User: Which surface does this nanobody cover on its target, an ANTAR domain-containing protein from Streptomyces?

Target: MTDDHVHAIQSLAHELARAGDAGAAARNALTSTVDLAKNGEPDTATDDLCHVIAWFRIELTTAQRAELSRLARALGVDDLVDEAGRPTPTWPHRDEPTPGLDTGSI

Starting nanobody: QVQLVESGGGLVQPGGSLRLSCVDSRSEFPITFVNWYRQAPGKERELVAALFVRGIAAYADSVKGRFTISRDNAKNTVYLQMRDLKPEDTAVYYCNLREGKRRSGTPWGQGTQVTVSS

Modelled complex:
Amino acid sequence: MTDDHVHAIQSLAHELARAGDAGAAARNALTSTVDLAKNGEPDTATDDLCHVIAWFRIELTTAQRAELSRLARALGVDDLVDEAGRPTPTWPHRDEPTPGLDTGSI
Amino acid sequence: QVQLVESGGGLVQPGGSLRLSCVDSRSEFPITFVNWYRQAPGKERELVAALFVRGIAAYADSVKGRFTISRDNAKNTVYLQMRDLKPEDTAVYYCNLREGKRRSGTPWGQGTQVTVSS
Repeated sequence: MTDDHVHAIQSLAHELARAGDAGAAARNALTSTVDLAKNGEPDTATDDLCHVIAWFRIELTTAQRAELSRLARALGVDDLVDEAGRPTPTWPHRDEPTPGLDTGSI
Repeated sequence: QVQLVESGGGLVQPGGSLRLSCVDSRSEFPITFVNWYRQAPGKERELVAALFVRGIAAYADSVKGRFTISRDNAKNTVYLQMRDLKPEDTAVYYCNLREGKRRSGTPWGQGTQVTVSS
């Protein structure tokens, strides 16, 4: 059940940590995300992962976006990804007022 | 709608310090993600600092070594300690909080003005 999600999060985070020049701060954050999942909090880990990807601007392949979207949907944090599977954290992206409290992009 | 309250801004000389606070008085869930961002007139928003779930902090290059993000879980309050302030730090500062398990409503506030001027 959640063990499959834990393995998927771990695999995705490992892929991201190995990609290109992911810097030490990003790798530390990804390691922390994996620890959350392994400690029985895969929904919190997926939430955290979306924010790590967005903050560090980690580029995802199409397959990685699909997997992140699948995890986010399965674990109840699909508000953090758009239709293409890109993380859309809850902070404003532009200068306009938030038109409603449920928008994923500003 | 849900509101955050940012506070602690003001007018300060270069080299000075300020501590910003961010409070969501309705918090019923653990805060999982925090960031501070700032915006000066006519400029794009700039992400300043983030605090991830396990306390991992990240900072924009422009503020590393000068700013520290932290939280007090007992008070449901997040802080941005700013030291060695420079004129380019002049902006309105906003916080953004993610509360785990909450699916509706993104809290927002009016921001707090920081002005660094000699």

Expert: It covers a helical face and a nearby loop. CDR2 lies against the target's His51, Val52, Trp55 and Phe56, CDR3 reaches acidic residues including Asp43, Asp47 and Asp79, and the framework meets the loop's Trp91 and Pro92. Numbering is sequential along each chain, not by an antibody scheme. However believable, every structure and binding effect here is computed rather than measured.

User: The first mutant changes binder asparagine 96 to tyrosine and glycine 100 to phenylalanine. What happens?

Expert: Asn96 hydrogen-bonds to the backbone of target Thr90, while Gly100 has no lasting contact. With both changes, computed binding goes up, and this becomes the working design. Tyr96 keeps that bond and rests against target Thr90 and Trp91, while Phe100 covers target Asp43, Thr44, Asp47 and Val77. Binder Thr32 also gains a hydrogen bond to Asp47. The rings probably bury more surface, though their contributions cannot be separated.

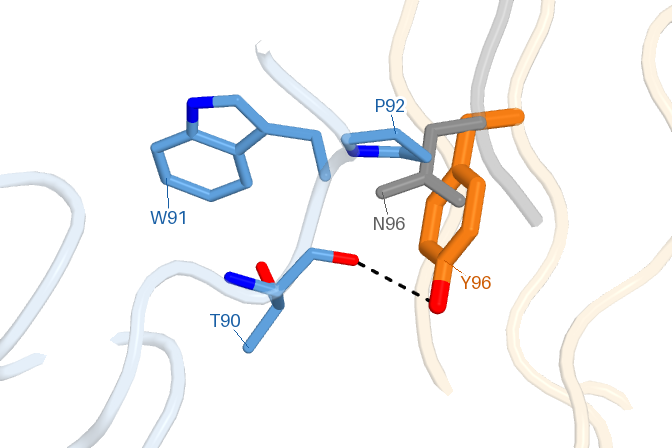
Asparagine 96 to tyrosine near target Thr90, Trp91 and Pro92, with the old side chain gray, the new one orange and target residues blue. In every panel, a dashed line is a polar contact in that particular model; the text follows the consensus of the predictions, so the two can differ.

User: What about isoleucine 56 to arginine, tyrosine 96 to methionine and phenylalanine 100 to lysine?

Expert: Binder Ile56 touches target Ala29 and Ser32, and the two rings sit as just described. Computed binding goes down sharply. No reliable pose emerges, so there are no new contacts to read. Losing both rings may cost more than lysine could gain near the target's acids.

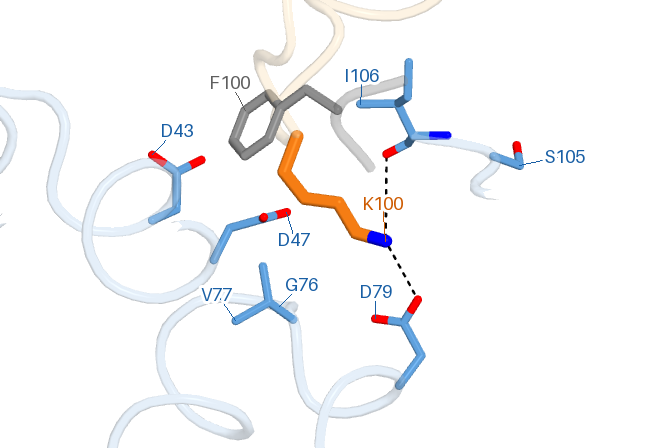
Phenylalanine 100 to lysine, with target Asp43, Asp47, Val77 and Asp79.

User: And proline 30 to leucine, alanine 58 to glutamine and arginine 98 to valine?

Expert: Binder Pro30 has no regular partner, Ala58 meets target Trp55 and Phe56, and Arg98 forms salt bridges with target Asp47 and Asp79. This mutant is more likely to bind, by the model, and becomes the working design. In a shifted pose, Leu30 grazes target Thr44, Gln58 keeps both aromatic neighbors, and Val98 leans on target Thr90. Binder Phe33 also reaches Trp55. Those salt bridges seem dispensable, though no single change can take the credit.

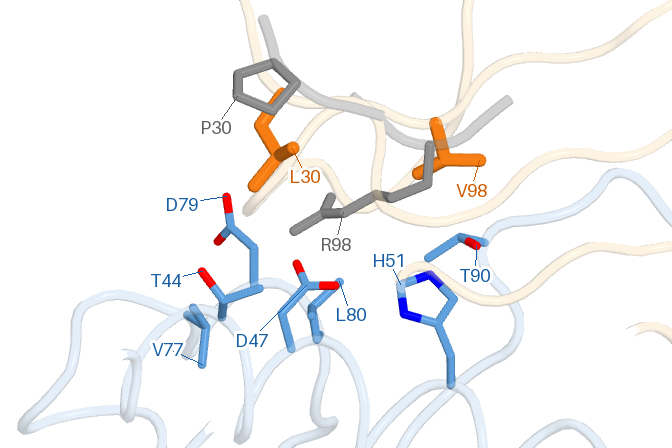
Arginine 98 to valine and proline 30 to leucine, with target Thr44, Asp47, Asp79 and Thr90.

User: Binder Thr32 lies against target Asp47 and hydrogen-bonds to it. How does threonine 32 to histidine fare?

Expert: It is much less likely to bind, by the model. His32 bonds to target Asp48 instead and presses on His51, while the pose moves and binder Phe33 loses His51. The ring may be too bulky for a spot that suits a small hydroxyl side chain.

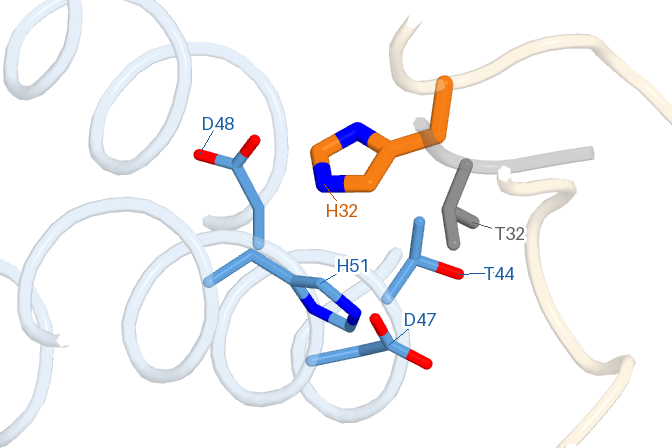
Threonine 32 to histidine, with target Thr44, Asp47, Asp48 and His51.

User: Binder Gly105 only brushes target Thr90. What does glycine 105 to proline do?

Expert: Computed binding goes down steeply, and the model cannot place the binder with confidence. So faint a contact does not explain this. Proline restricts the backbone and may block a shape CDR3 needs.

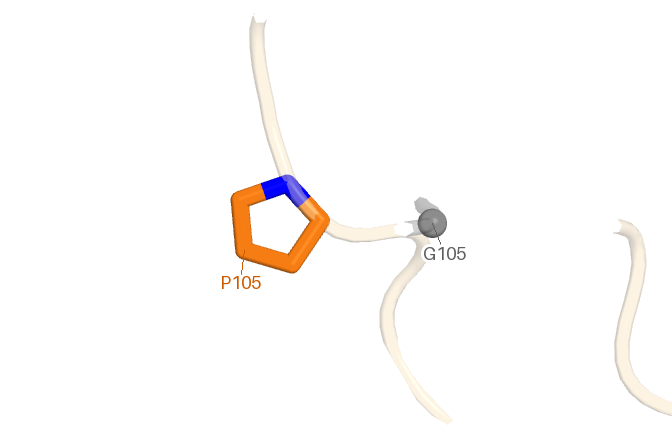
Glycine 105 to proline, with no target residue near enough to draw.

User: Take phenylalanine 33 to tyrosine, where the binder's ring touches target His51, Trp55 and Trp91.

Expert: That extra hydroxyl sends computed binding far down. Tyr33 hydrogen-bonds to target Asp47, Asp48 and His51 but leaves both tryptophans, and in the altered pose binder Thr32 loses Asp47. The new bonds apparently do not repay the lost aromatic packing.

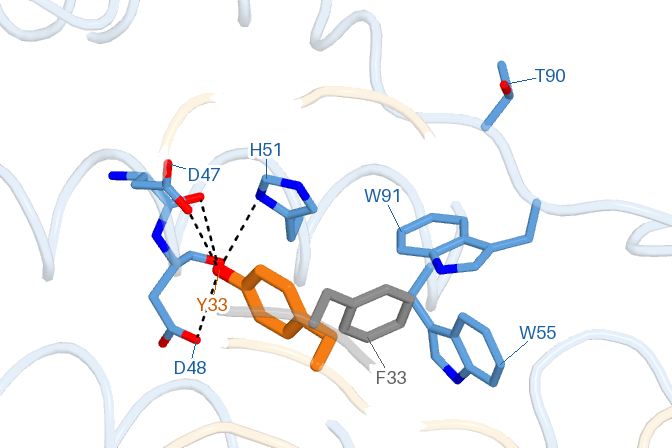
Phenylalanine 33 to tyrosine, with target Asp47, Asp48, His51, Trp55 and Trp91.

User: How about valine 98 to asparagine with phenylalanine 100 to tyrosine?

Expert: Binder Val98 rests on target Thr90, and Phe100 on target Asp43, Thr44 and Asp47. By the model, the mutant is far less likely to bind. Its placement is uncertain. Both changes add polar groups that can be costly to bury, but either could be responsible.

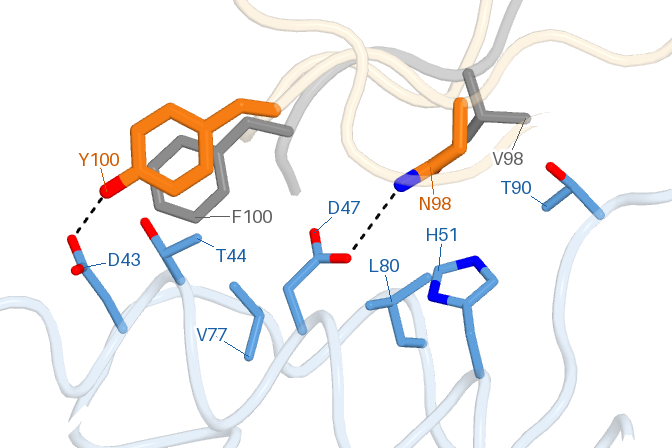
Phenylalanine 100 to tyrosine and valine 98 to asparagine, with target Asp43, Thr44, Asp47 and Thr90.

User: Binder Tyr96 now touches target Trp91 and Pro92 and bonds to the Thr90 backbone. What follows from tyrosine 96 to tryptophan?

Expert: Computed binding goes down a long way. Trp96 makes the same contacts, so they do not account for the drop. Perhaps the larger ring fits less comfortably against this loop.

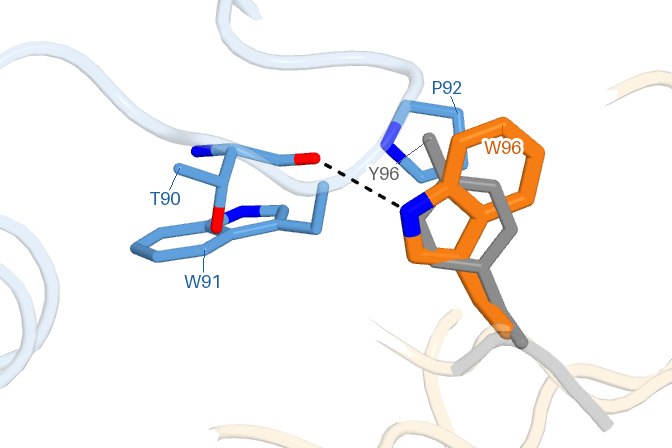
Tyrosine 96 to tryptophan, with target Thr90, Trp91 and Pro92.

User: And tyrosine 59 to lysine, at a binder position with no persistent target contact?

Expert: The mutant is less likely to bind, by the model. Lys59 finds no partner either, but the pose shifts, separating binder Ile56 from target Ala29 and binder Gln58 from target Phe56. The tyrosine may help by supporting CDR2.

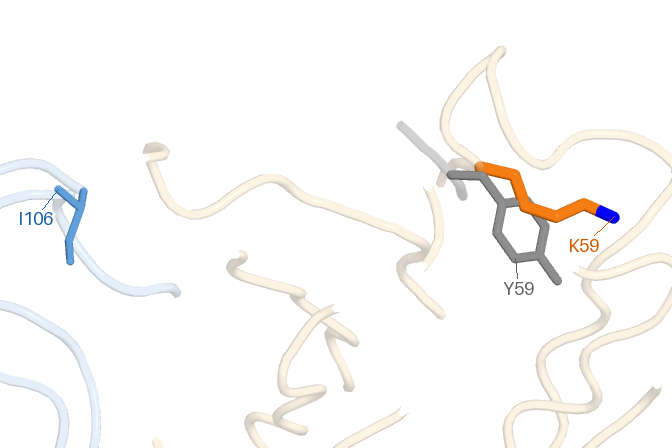
Tyrosine 59 to lysine, with target Ile106.

User: Consider valine 53 to alanine, glutamate 99 to lysine and arginine 103 to serine.

Expert: Binder Val53 sits against target Thr44 and Asp48, Glu99 has no stable contact, and Arg103 lies on target Asp79. Together they bring computed binding down heavily, leaving no trustworthy pose. Shortening two contacting side chains may remove support, although the charge reversal could also matter.

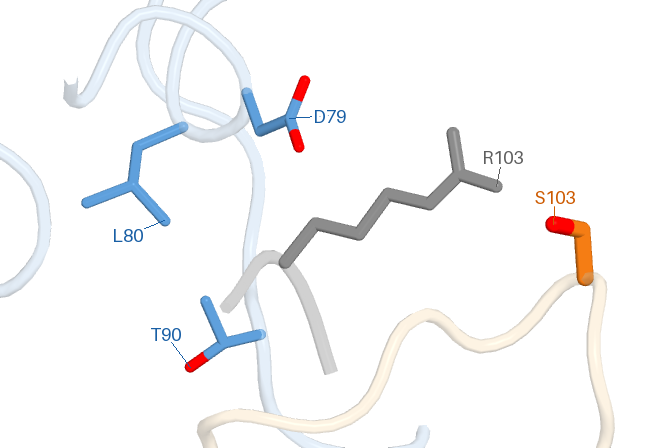
Arginine 103 to serine, overlaid on the working design's pose, with target Asp79, Leu80 and Thr90.

User: What of phenylalanine 33 to tryptophan, phenylalanine 52 to tyrosine and tyrosine 96 to glutamine?

Expert: Binder Phe52 meets target His51, Val52, Trp55 and Phe56, while Phe33 and Tyr96 share target Trp91. The model makes this mutant much less likely to bind and settles on no clear arrangement. Disturbing three rings at once plausibly spoils the aromatic center of the interface.

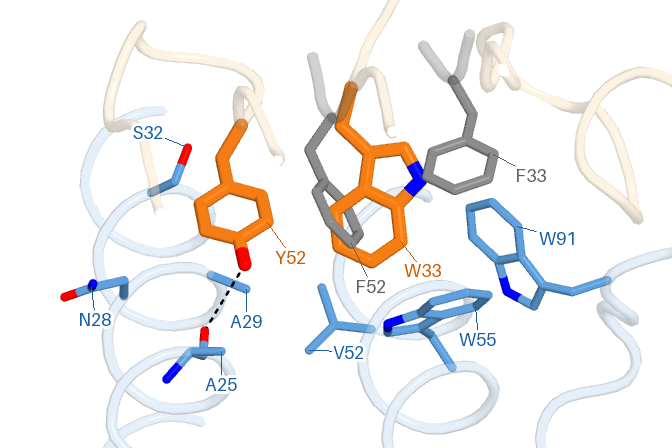
Phenylalanine 52 to tyrosine and phenylalanine 33 to tryptophan, with target Val52, Trp55 and Trp91.

User: Suppose the changes are isoleucine 56 to valine, glutamine 58 to glutamate and valine 98 to lysine.

Expert: Binder Ile56 touches target Asn28 and Ala29, Gln58 target Trp55 and Phe56, and Val98 target Thr90. Down goes computed binding, by a wide margin. The binder repositions, with Val56 keeping its neighbors, Glu58 trading Trp55 for a salt bridge to target Arg94, and Lys98 pairing with target Asp47. The new charge pairs may not offset the cost of pulling those groups out of water.

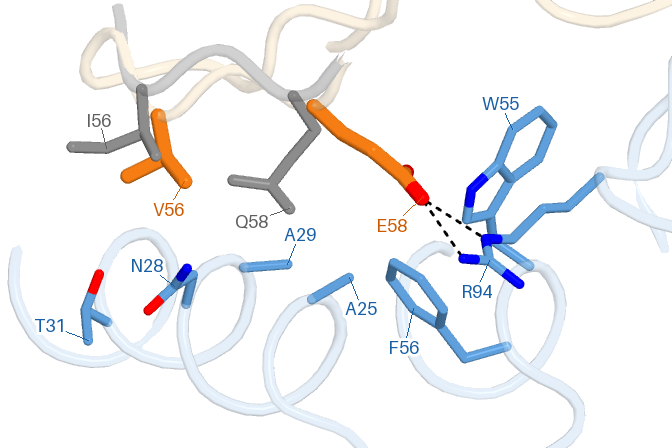
Glutamine 58 to glutamate and isoleucine 56 to valine, with the old binder overlaid on the new pose, near target Asn28, Ala29, Trp55, Phe56 and Arg94.

User: And threonine 32 to asparagine with valine 98 to histidine, at the binder's contacts with target Asp47 and Thr90?

Expert: Computed binding goes down greatly. Asn32 still bonds to Asp47 but no longer nestles against it, and His98 bonds to target His51, Trp91 and the Thr90 backbone. As the pose moves, binder Phe52 loses His51 and Gln58 loses Trp55, suggesting that the polar contacts come at the expense of CDR2's fit.

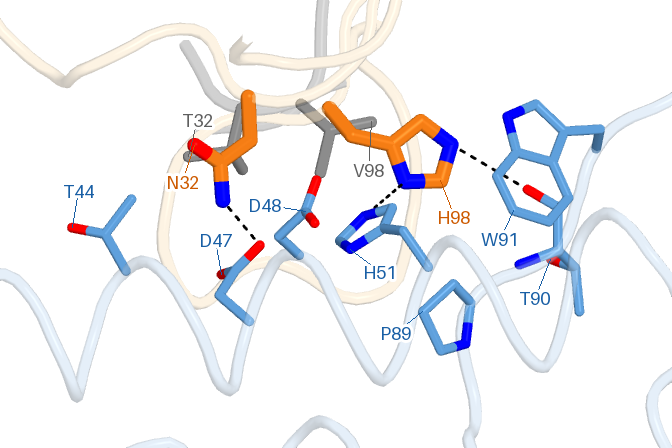
Valine 98 to histidine and threonine 32 to asparagine, with target Asp47, His51, Thr90 and Trp91.

User: What does isoleucine 56 to glutamate do alone, where the binder meets target Asn28 and Ala29?

Expert: It leaves the nanobody far less likely to bind, by the model. Glu56 holds only Asn28, and the displaced binder loses contacts with target His51 and Trp55. A carboxylate probably suits Ala29's methyl group poorly.

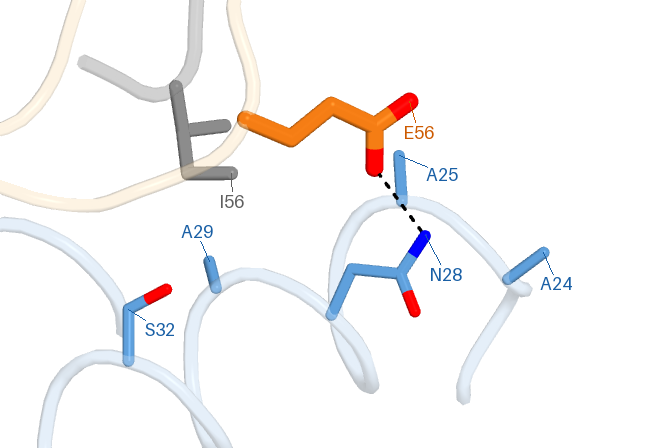
Isoleucine 56 to glutamate, with target Ala25, Asn28, Ala29 and Ser32.

User: How does arginine 103 to glutamine fare, given that binder Arg103 rests on target Asp79?

Expert: Computed binding goes down substantially. Gln103 moves to target Thr88 and Pro89 and makes a backbone hydrogen bond with Thr90, while binder Phe52 loses target His51. Arginine's length and charge may keep CDR3 beside the acidic patch.

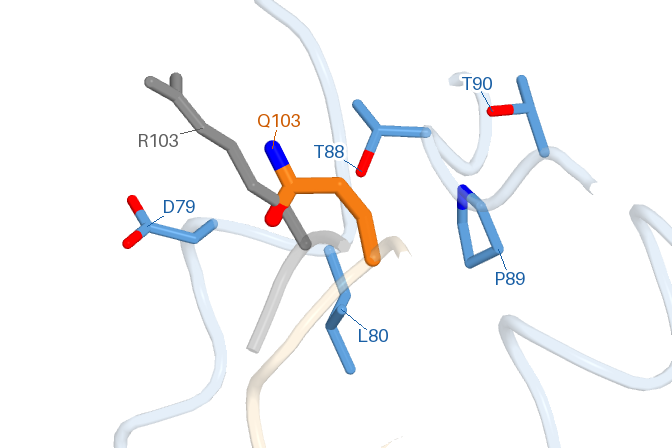
Arginine 103 to glutamine, with target Asp79, Thr88, Pro89 and Thr90.

User: And arginine 54 to serine, where the binder touches target Ser32 and Leu36?

Expert: Computed binding goes up, so the change joins the working design. Ser54 keeps both contacts, and binder Ile56 now reaches target Ser32 too. The arginine has no salt bridge to lose, and a small side chain may sit more easily against this helix.

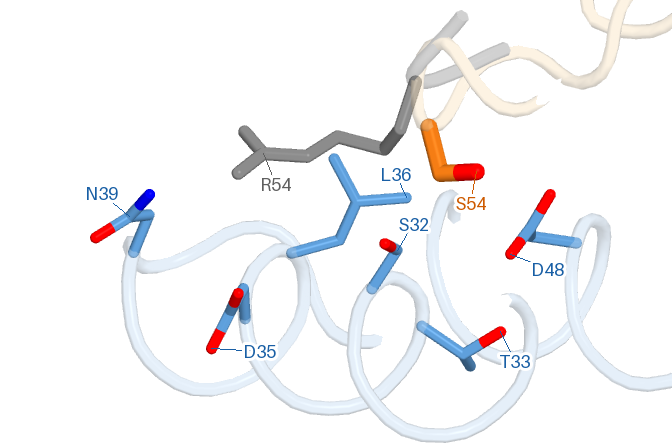
Arginine 54 to serine, with target Ser32, Thr33, Asp35 and Leu36.

User: Which design comes out best overall?

Expert: That one, which carries Leu30, Ser54, Gln58, Tyr96, Val98 and Phe100. Its interface is confidently predicted, and it is far more likely to bind than the start, by the model.

Final nanobody: QVQLVESGGGLVQPGGSLRLSCVDSRSEFLITFVNWYRQAPGKERELVAALFVSGIAQYADSVKGRFTISRDNAKNTVYLQMRDLKPEDTAVYYCYLVEFKRRSGTPWGQGTQVTVSS

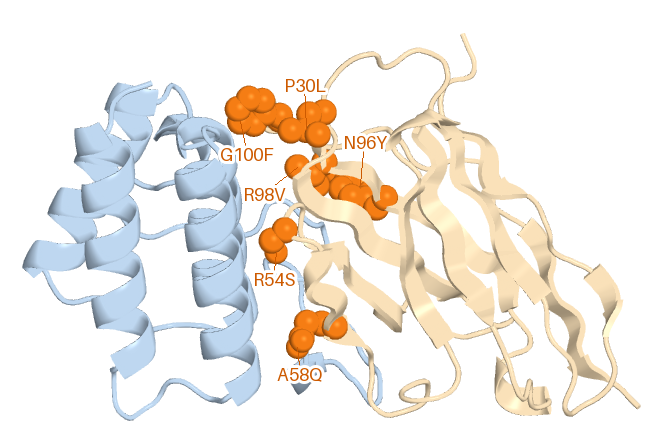
The final complex, with the target pale blue, the binder pale orange and side chains differing from the start as orange spheres.

User: What does this target want from a binder?

Expert: The predictions favor an aromatic center, with binder Phe33 and Phe52 against target His51 and Trp55, and binder Tyr96 against target Trp91 and Pro92. Along the helices, they favor a small Ser54, a nonpolar Ile56 and a neutral Gln58. At the target's acidic patch, they favor binder Thr32 bonding to Asp47, Phe100 covering the surface beside it, Lys101 pairing with Asp43, and Arg103 beside Asp79. Binder Val98 suits target Thr90, although it, Gln58 and Phe100 are only judged alongside other changes.

They disfavor extra bulk at binder positions 32 and 96, a hydroxyl on Phe33, negative charge at 56, proline at 105 and lysine in place of Tyr59. Above all, they argue against gaining hydrogen bonds or salt bridges at the expense of the packing around target His51 and Trp55.